Side-chain recognition between a minibinder and D,D-heptose 1,7-bisphosphate phosphatase

The target, D,D-heptose 1,7-bisphosphate phosphatase from the Bacteroidota/Chlorobiota group: MNKCFFFDRDGIVNTRKYDGYIKSYDEFEFIPEFLEIFKLTEKLGFLKIVITNQQGIGKGLMTEEELNTIHKLMQFNLYQKLGFSFDDIYYCPDLADSGSKTRKPEPGMLLEAIEKWNIDNNESYFIGDSESDALAGQRAGIKTILIGDFTKNKATFVFSNFTELINNFDKVIRE

The starting design, a 65-residue minibinder: QEEILRYMIEILEKMLQKLKKRRKDGDFNKGDTGFNDDKHTADIIEILEIIIEILLDEYFEERNR

Co-folded model of the target and the binder:
């Protein structure tokens, strides 16, 4: 079985676009601290997989092809910077109010990745910046890390910012 | 081969960024064809996006061999 670090994309991998959706790669900026976490997970032998809600597609504001190009360029640029990239990418185009079984906080994308990659839930983590990430991870039976202003009971681990997580990363991996 | 593809992708991505910036800023040649210059720039951007997609697919195929 494989251990995996799952990542929300917006607000974790890349800087959030405050007034909309990232619709082209020129709007995509890596969060520098994400790159540090990403290197740590590679060194420790984790699979690295993106789990992202992308309702801009369901709203008709962008196409799946445009999103796929963003993700190919993300992967290309990660590989140029670091020599490795994400192992897989899952996205959900569904609208928030559509009753989707795939959109976070539903665990559908996580469960699909766990089956595809033969992932050990007990050795795996999901990092996000919203309660829907933590709930999706909990429903998938994996440990959760929330970055932001949350009470400690909202996830397995809660940190105010990426720097706090980086400084405590060894504790997180030990439990 | 992989290194040539990488170089081509990097150059074309930079060209794409410059064209998108010019279009956003409205920096076109002065004259009666200003609208047509924007349309030609949009057409070039679309073509570059297609070429970059093809090169990215080939790049990842070469890396996985």
């Amino acid at each position: 079985m494989n251990k995996c670090f799952f990542f929300d994309r917006d607000g974790i991998v890349n800087t959030r676009k405050y007034d909309g959706y990232i619709k082209s790669y020129d709007e995509f900026e890596f969060i520098p601290e994400f790159l540090e976490i990403f290197k740590l997970t590679e060194k420790l032998g984790f699979l690295k997989i993106v789990i992202t809600n992308q309702q801009g597609i369901g709203k008709g504001l962008m196409t799946e092809e445009e999103l796929n190009t963003i993700h190919k360029l993300m992967q290309f640029n990660l590989y140029q910077k670091l020599g490795f990239s994400f192992d897989d990418i899952y996205y959900c185009p569904d609208l928030a109010d559509s009753g989707s079984k795939t959109r976070k906080p539903e665990p559908g994308m996580l469960l699909e990745a766990i089956e595809k990659w033969n992932i050990d839930n007990n050795e795996s983590y999901f990092i996000g910046d919203s309660e829907s990430d933590a709930l999706a991870g909990q429903r998938a039976g994996i440990k959760t890390i929330l970055i932001g202003d949350f009470t400690k009971n909202k996830a397995t681990f809660v940190f105010s910012n990426f720097t706090e997580l980086i400084n405590n990363f060894d504790k997180v991996i030990r439990e | 081969q992989e290194e040539i593809l990488r170089y081509m992708i990097e150059i074309l991505e930079k060209m794409l960024q410059k064209l998108k910036k010019r279009r956003k800023d409205g920096d076109f040649n002065k004259g009666d064809t200003g609208f047509n210059d924007d349309k030609h720039t949009a057409d070039i951007i679309e073509i570059l996006e297609i070429i970059i997609e093809i090169l990215l697919d080939e790049y990842f195929e070469e890396r996985n061999r």

The site centers on a helical stretch of the target from Glu65 to Gln80, where polar side chains lie beside Leu73, Phe76 and Tyr79. A neighboring patch runs from Ser24 to the acidic pair Asp26 and Glu27. All structures and binding outcomes here are computed predictions, and none is a measurement. The starting design, which the model cannot place reliably on the target, is the first running best. Every mutation is in the binder, and each trial is built on and compared with the running best.

1. Y59W, in the binder's second helix, leaves predicted binding about the same. Trp59 is modelled against the target's Phe76 and Tyr79, but the original tyrosine has no dependable placement for comparison. These aromatic contacts bring no evident gain, and the mutation is not kept.

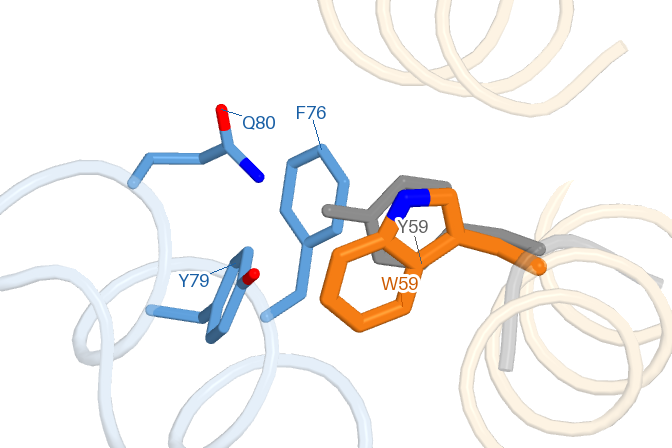
Y59W beside target Phe76, Tyr79 and Gln80, with the old side chain gray, the new one orange and target residues blue. These views use one predicted model apiece and draw its polar contacts as dashes; the discussion ignores those that don't recur across predictions.

2. L56I, also in the second helix, is predicted to improve binding. Where the leucine had no settled position, Ile56 rests against the target's Lys72, Leu73 and Phe76. The two side chains are equal in size and similarly hydrophobic, so the gain probably comes from shape, isoleucine branching closer to the backbone. This design becomes the running best.

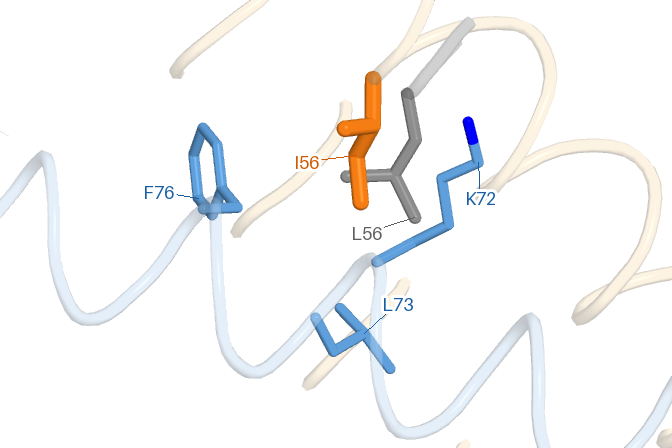
L56I with target Lys72, Leu73 and Phe76.

3. K24Y and F60V together are disfavored by the calculation. In the running best, Lys24 of the first helix forms salt bridges with the target's Asp26 and Glu27, while Phe60 of the second lies against Phe76 and Tyr79. The variant gives up both a positive charge and an aromatic ring, and can no longer be placed with confidence. Either loss could be responsible, and neither mutation is kept.

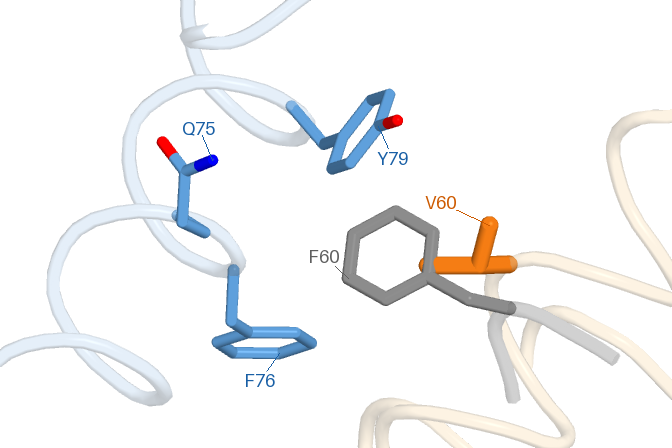
F60V with target Gln75, Phe76 and Tyr79.

4. F60Y is predicted to weaken binding greatly. Phe60 packs against the target's Phe76 and Tyr79, whereas the tyrosine variant has no reliable bound arrangement. Only a hydroxyl is added, which suggests that the ring's surroundings suit extra length or polarity poorly. Phe60 stays.

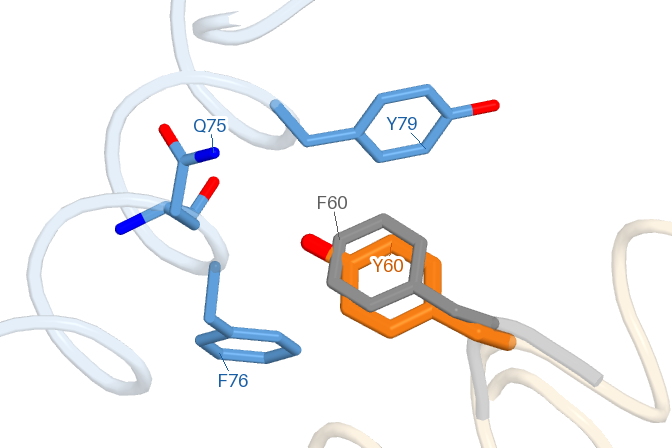
F60Y with target Gln75, Phe76 and Tyr79.

5. With E49F and Y59H, the binder is much less likely to bind, by the model. Both lie in the second helix, where Glu49 touches the target's Thr69, and Tyr59 packs against Phe76 and Tyr79 while hydrogen bonding to Gln80. The variant's placement is uncertain. Histidine may be too short and polar to replace tyrosine, or phenylalanine may be ill suited to the polar Thr69. Both are discarded.

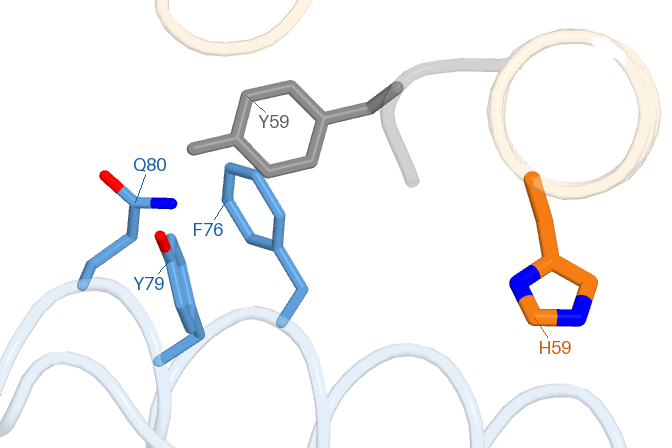
Y59H, overlaid on the earlier design's pose, with target Phe76, Tyr79 and Gln80.

6. D57E is predicted to impair binding. Asp57, in the second helix, forms a salt bridge with the target's Lys72, but with glutamate the model settles on no convincing complex. Since the charge is conserved, the extra methylene may misplace the carboxylate or make it too mobile. Asp57 is retained.

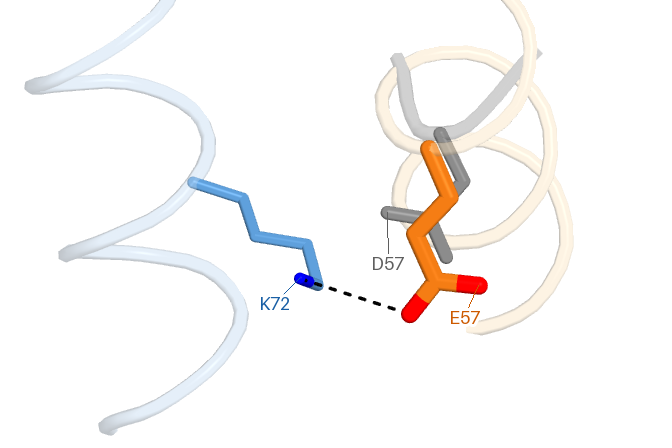
D57E with target Lys72.

7. E10L, E49R and F60L in combination are predicted to be severely damaging. Glu10 in the first helix leans on the target's Phe76, Glu49 on Thr69, and Phe60 on Phe76 and Tyr79. None of the replacements can be positioned reliably. Losing the ring at 60 is a plausible cause, though the two changes of charge could matter as well. The running best stands.

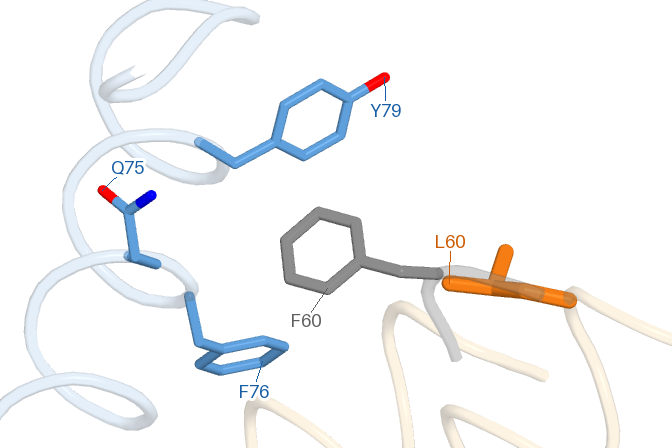
F60L, overlaid on the earlier design's pose, with target Gln75, Phe76 and Tyr79.

8. I56W is strongly disfavored by the calculation. Ile56 fits among the target's Lys72, Leu73 and Phe76, and replacing it leaves no dependable complex. The indole is probably too bulky for a space where even leucine does less well than isoleucine. Ile56 stays.

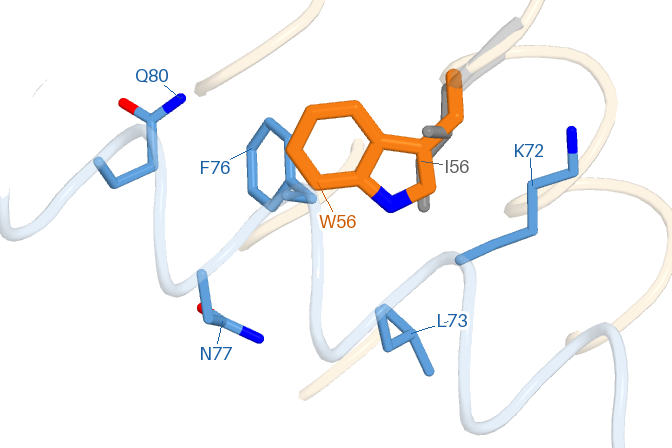
I56W, overlaid on the earlier design's pose, with target Lys72, Leu73, Phe76, Asn77 and Gln80.

9. E13D and E53D together are predicted to weaken binding. Glu13, in the first helix, touches the target's Tyr25 and Leu73 and hydrogen bonds to Asn77. Glu53, in the second, lies against Asn68 and Thr69 and hydrogen bonds to the latter's side chain and backbone. The variant is not confidently placed, perhaps because aspartate falls short at one or both positions. Neither mutation is kept.

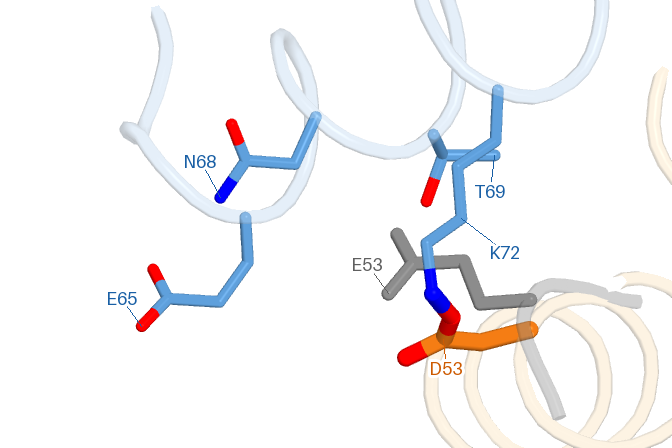
E53D with target Glu65, Asn68, Thr69 and Lys72.

10. K20Y and K24R, a helical turn apart, are predicted to strengthen binding greatly. Lys20 touches only the target's Ser24, whereas Tyr20 covers Ser24 and Asp26. Arg24 keeps the salt bridge to Asp26, though not the one to Glu27, and the binder's Glu53 gains a hydrogen bond to Asn68. A broad ring beside a guanidinium group may hold the acidic patch better than two flexible lysines, but their shares cannot be separated. Both enter the running best.

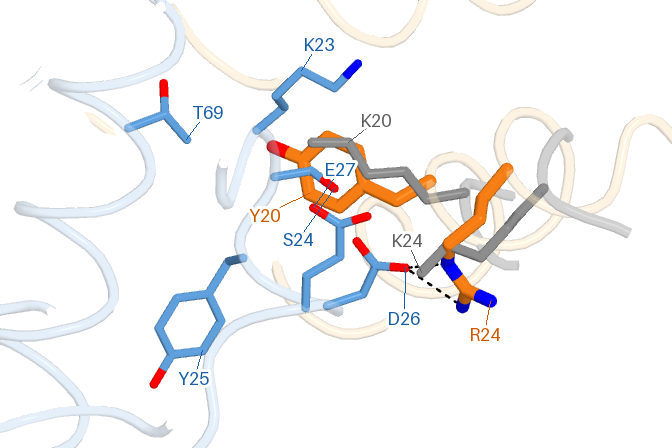
K20Y and K24R with target Lys23, Ser24, Tyr25, Asp26 and Glu27.

11. R6K with Y20P, both in the first helix, is predicted to impair binding severely. Arg6 packs against the target's Phe76 and Gln80, while lysine retains only Gln80. Pro20 loses the tyrosine's hold on Ser24 and Asp26 and may distort the helix. The binder's Lys21 now touches Ser24 and pairs with Asp26, and Glu13 touches Tyr25, but the Arg24 salt bridge and the Glu53 bond to Asn68 disappear. Neither mutation is carried forward.

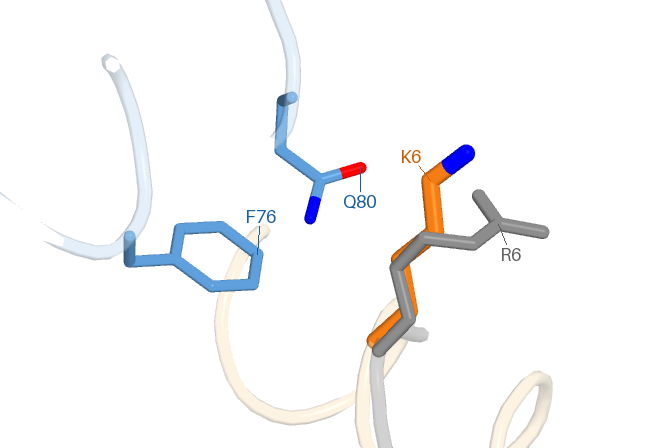
R6K with target Phe76 and Gln80.

12. F60Y, now on the current running best, is again predicted to be very damaging. Phe60 packs against the target's Gln75, Phe76 and Tyr79. Tyr60 hydrogen bonds to the backbone of Gln75 and keeps Tyr79 but leaves Phe76, while the binder's Ile56 loses Leu73 and Glu53 no longer packs against Asn68. The new hydrogen bond seems to cost more in packing than it returns. Phe60 remains.

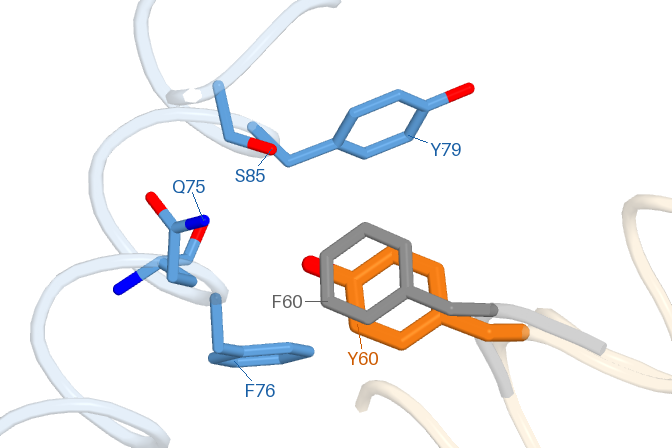
F60Y with target Gln75, Phe76, Tyr79 and Ser85.

13. Y59W is favored by the calculation in this background. Tryptophan gives up the tyrosine's hydrogen bond to the target's Gln80 but still packs against Phe76 and Tyr79, and its broader ring may cover them better. The same mutation makes little difference in trial 1, so its value appears to depend on the rest of the interface. Trp59 joins the running best.

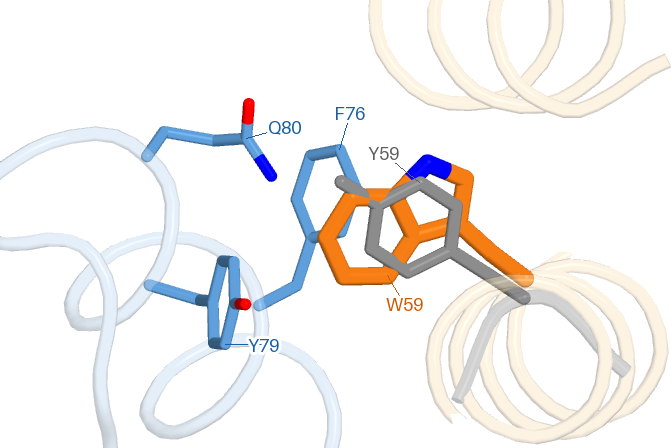
Y59W with target Phe76, Tyr79 and Gln80.

14. E53V is predicted to be tolerated, with little change in binding. Valine keeps the glutamate's packing against the target's Thr69 and Lys72, but loses contact with Asn68 and the hydrogen bonds to Thr69. Those bonds therefore seem dispensable, or their loss is offset. With no gain, Glu53 stays.

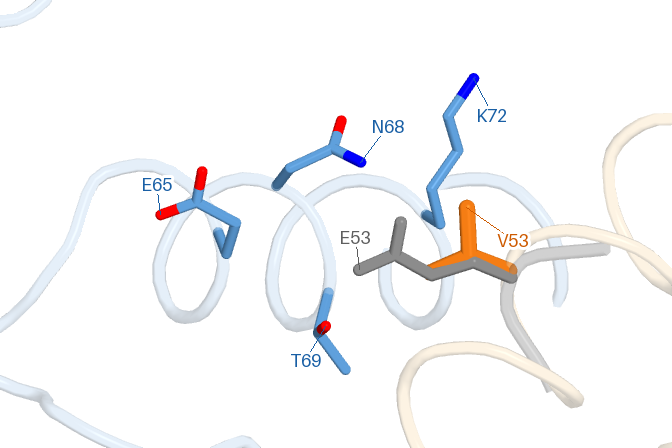
E53V with target Glu65, Asn68, Thr69 and Lys72.

15. E13D, E49R and E53Q make the binder far less likely to bind, by the model. Glu13 touches the target's Leu73 and hydrogen bonds to Asn77, while Glu49 and Glu53 both meet Thr69. No trustworthy complex emerges for the variant. E13D and E49R have each appeared in another unfavorable combination, which casts suspicion on them without isolating either. All three are dropped.

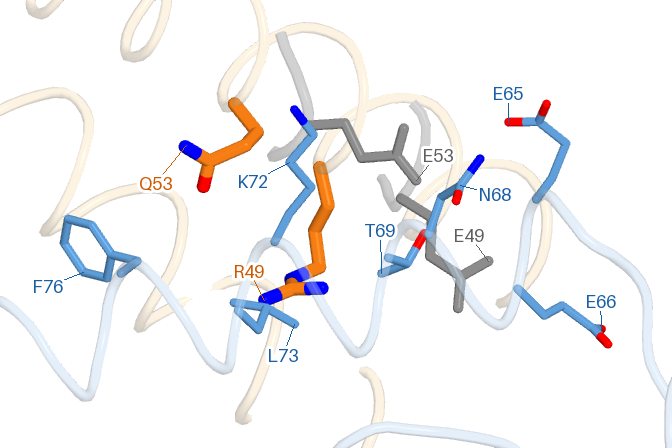
E53Q and E49R, overlaid on the earlier design's pose, with target Glu65, Glu66, Asn68, Thr69 and Lys72.

16. F60K is predicted to weaken binding sharply. The phenyl ring's packing against the target's Gln75, Phe76 and Tyr79 gives way to a lysine with no lasting contact, and the binder's Arg63 loses its hydrogen bond to Tyr79. A flexible, charged chain appears to be a poor substitute on this aromatic surface. Phe60 is kept.

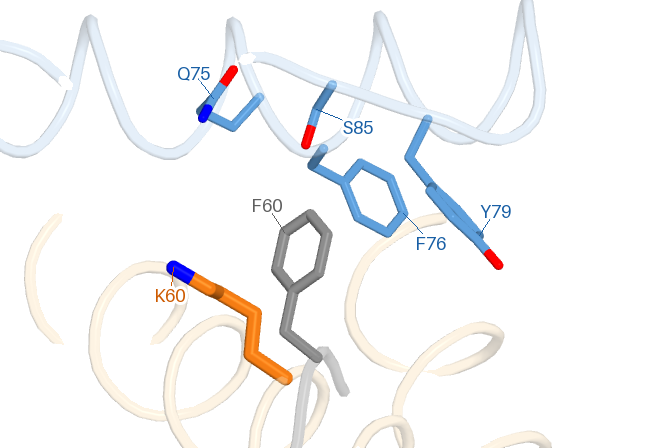
F60K with target Gln75, Phe76, Tyr79 and Ser85.

17. Q17K, Y20S and E49T are together disfavored by the calculation. Lys17, in the first helix, preserves contact with the target's Asp26, and Thr49 with Thr69, but Ser20 only grazes Ser24 and Asp26. The binder's Arg24 gains packing and a salt bridge with Glu27, and Glu13 touches Tyr25. Loss of the tyrosine's broad contact is the likeliest explanation, though it is not tested alone. The running best is unchanged.

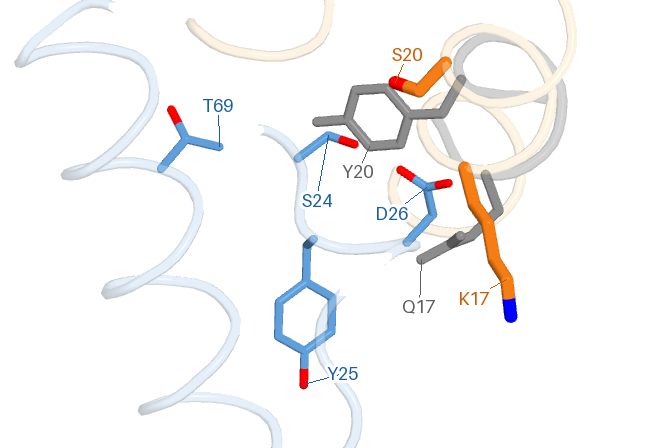
Y20S and Q17K with target Ser24, Tyr25, Asp26 and Thr69.

18. Q17L, E53K and W59Y are jointly predicted to be advantageous. Leu17 adds the target's Tyr25 to the glutamine's contact with Asp26. Lys53 keeps the packing against Asn68, Thr69 and Lys72 and a hydrogen bond to Thr69, and trades a bond to that residue's backbone for one to the backbone of Glu65. Tyr59 restores the hydrogen bond to Gln80, and the binder's Glu49 gains one to Thr69. Since tyrosine does less well than tryptophan in trial 13, the gain may come from position 17, position 53 or both. All three pass into the running best.

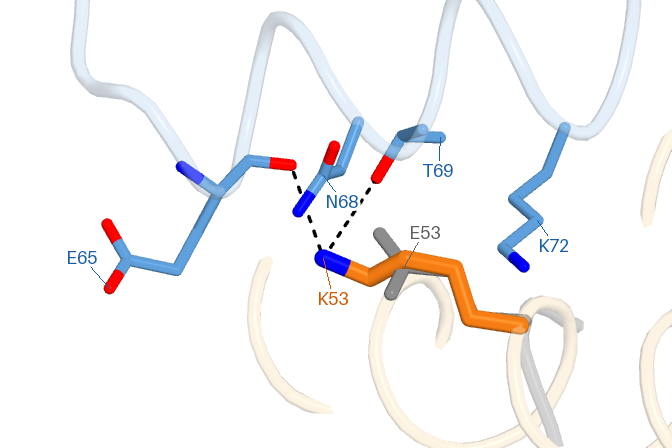
E53K with target Glu65, Asn68, Thr69 and Lys72.

19. E49G, K53V and Y59W are predicted to impair binding. Gly49 loses the hydrogen bond to the target's Thr69 and most of the packing there. Val53 still touches Thr69 and Lys72 but gives up Asn68 and the bonds to Glu65 and Thr69. Trp59 packs against Phe76, Tyr79 and Gln80 without the tyrosine's hydrogen bond. Val53 and Trp59 are each acceptable earlier, so the helix-destabilizing glycine or the combined loss of contacts near Thr69 may be responsible. None is kept.

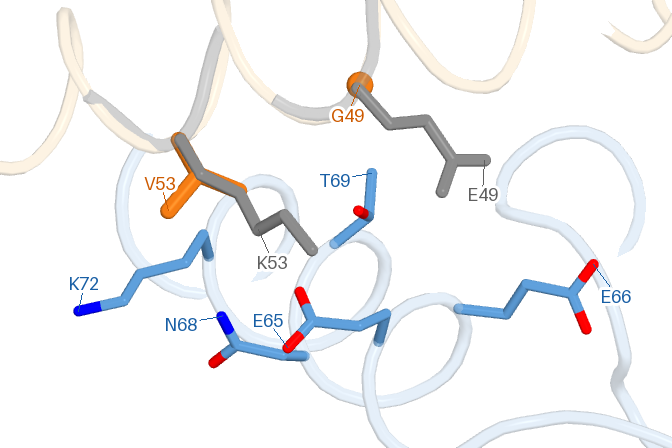
K53V and E49G with target Glu65, Glu66, Asn68, Thr69 and Lys72.

The best design overall is that of trial 18, which carries Q17L, K20Y, K24R, E53K and L56I. It is confidently placed on the target and predicted to bind far better than the start.

Its sequence: QEEILRYMIEILEKMLLKLYKRRRDGDFNKGDTGFNDDKHTADIIEILEIIIKILIDEYFEERNR

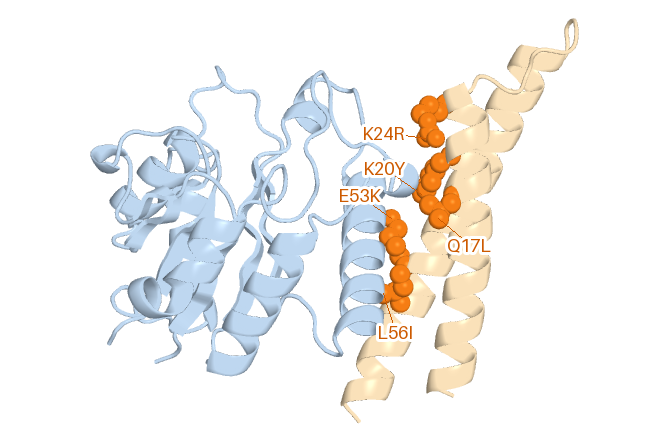
The final complex, with the target pale blue, the binder pale orange and side chains that differ from the start as orange spheres.

The predictions favor a binder that closely covers the target's Leu73, Phe76 and Tyr79. This calls for isoleucine at binder position 56, phenylalanine at 60, and tyrosine or tryptophan at 59, with Arg6, Ile9, Glu10 and Arg63 around them. At the target's Ser24 to Asp26 patch, the favored design presents a nonpolar residue at 17, an aromatic ring at 20 and arginine at 24. Along the polar edge, the short Asp57 pairs with the target's Lys72, Glu13 reaches Asn77, and Glu49 and Lys53 meet Thr69, although position 53 accepts several kinds of side chain.

The calculations argue most directly against tryptophan at 56, tyrosine or lysine at 60, and a longer acid at 57. Proline or serine at 20, aspartate at 13 and replacements of Glu49 also fare poorly, but only in combinations, so those warnings are less certain.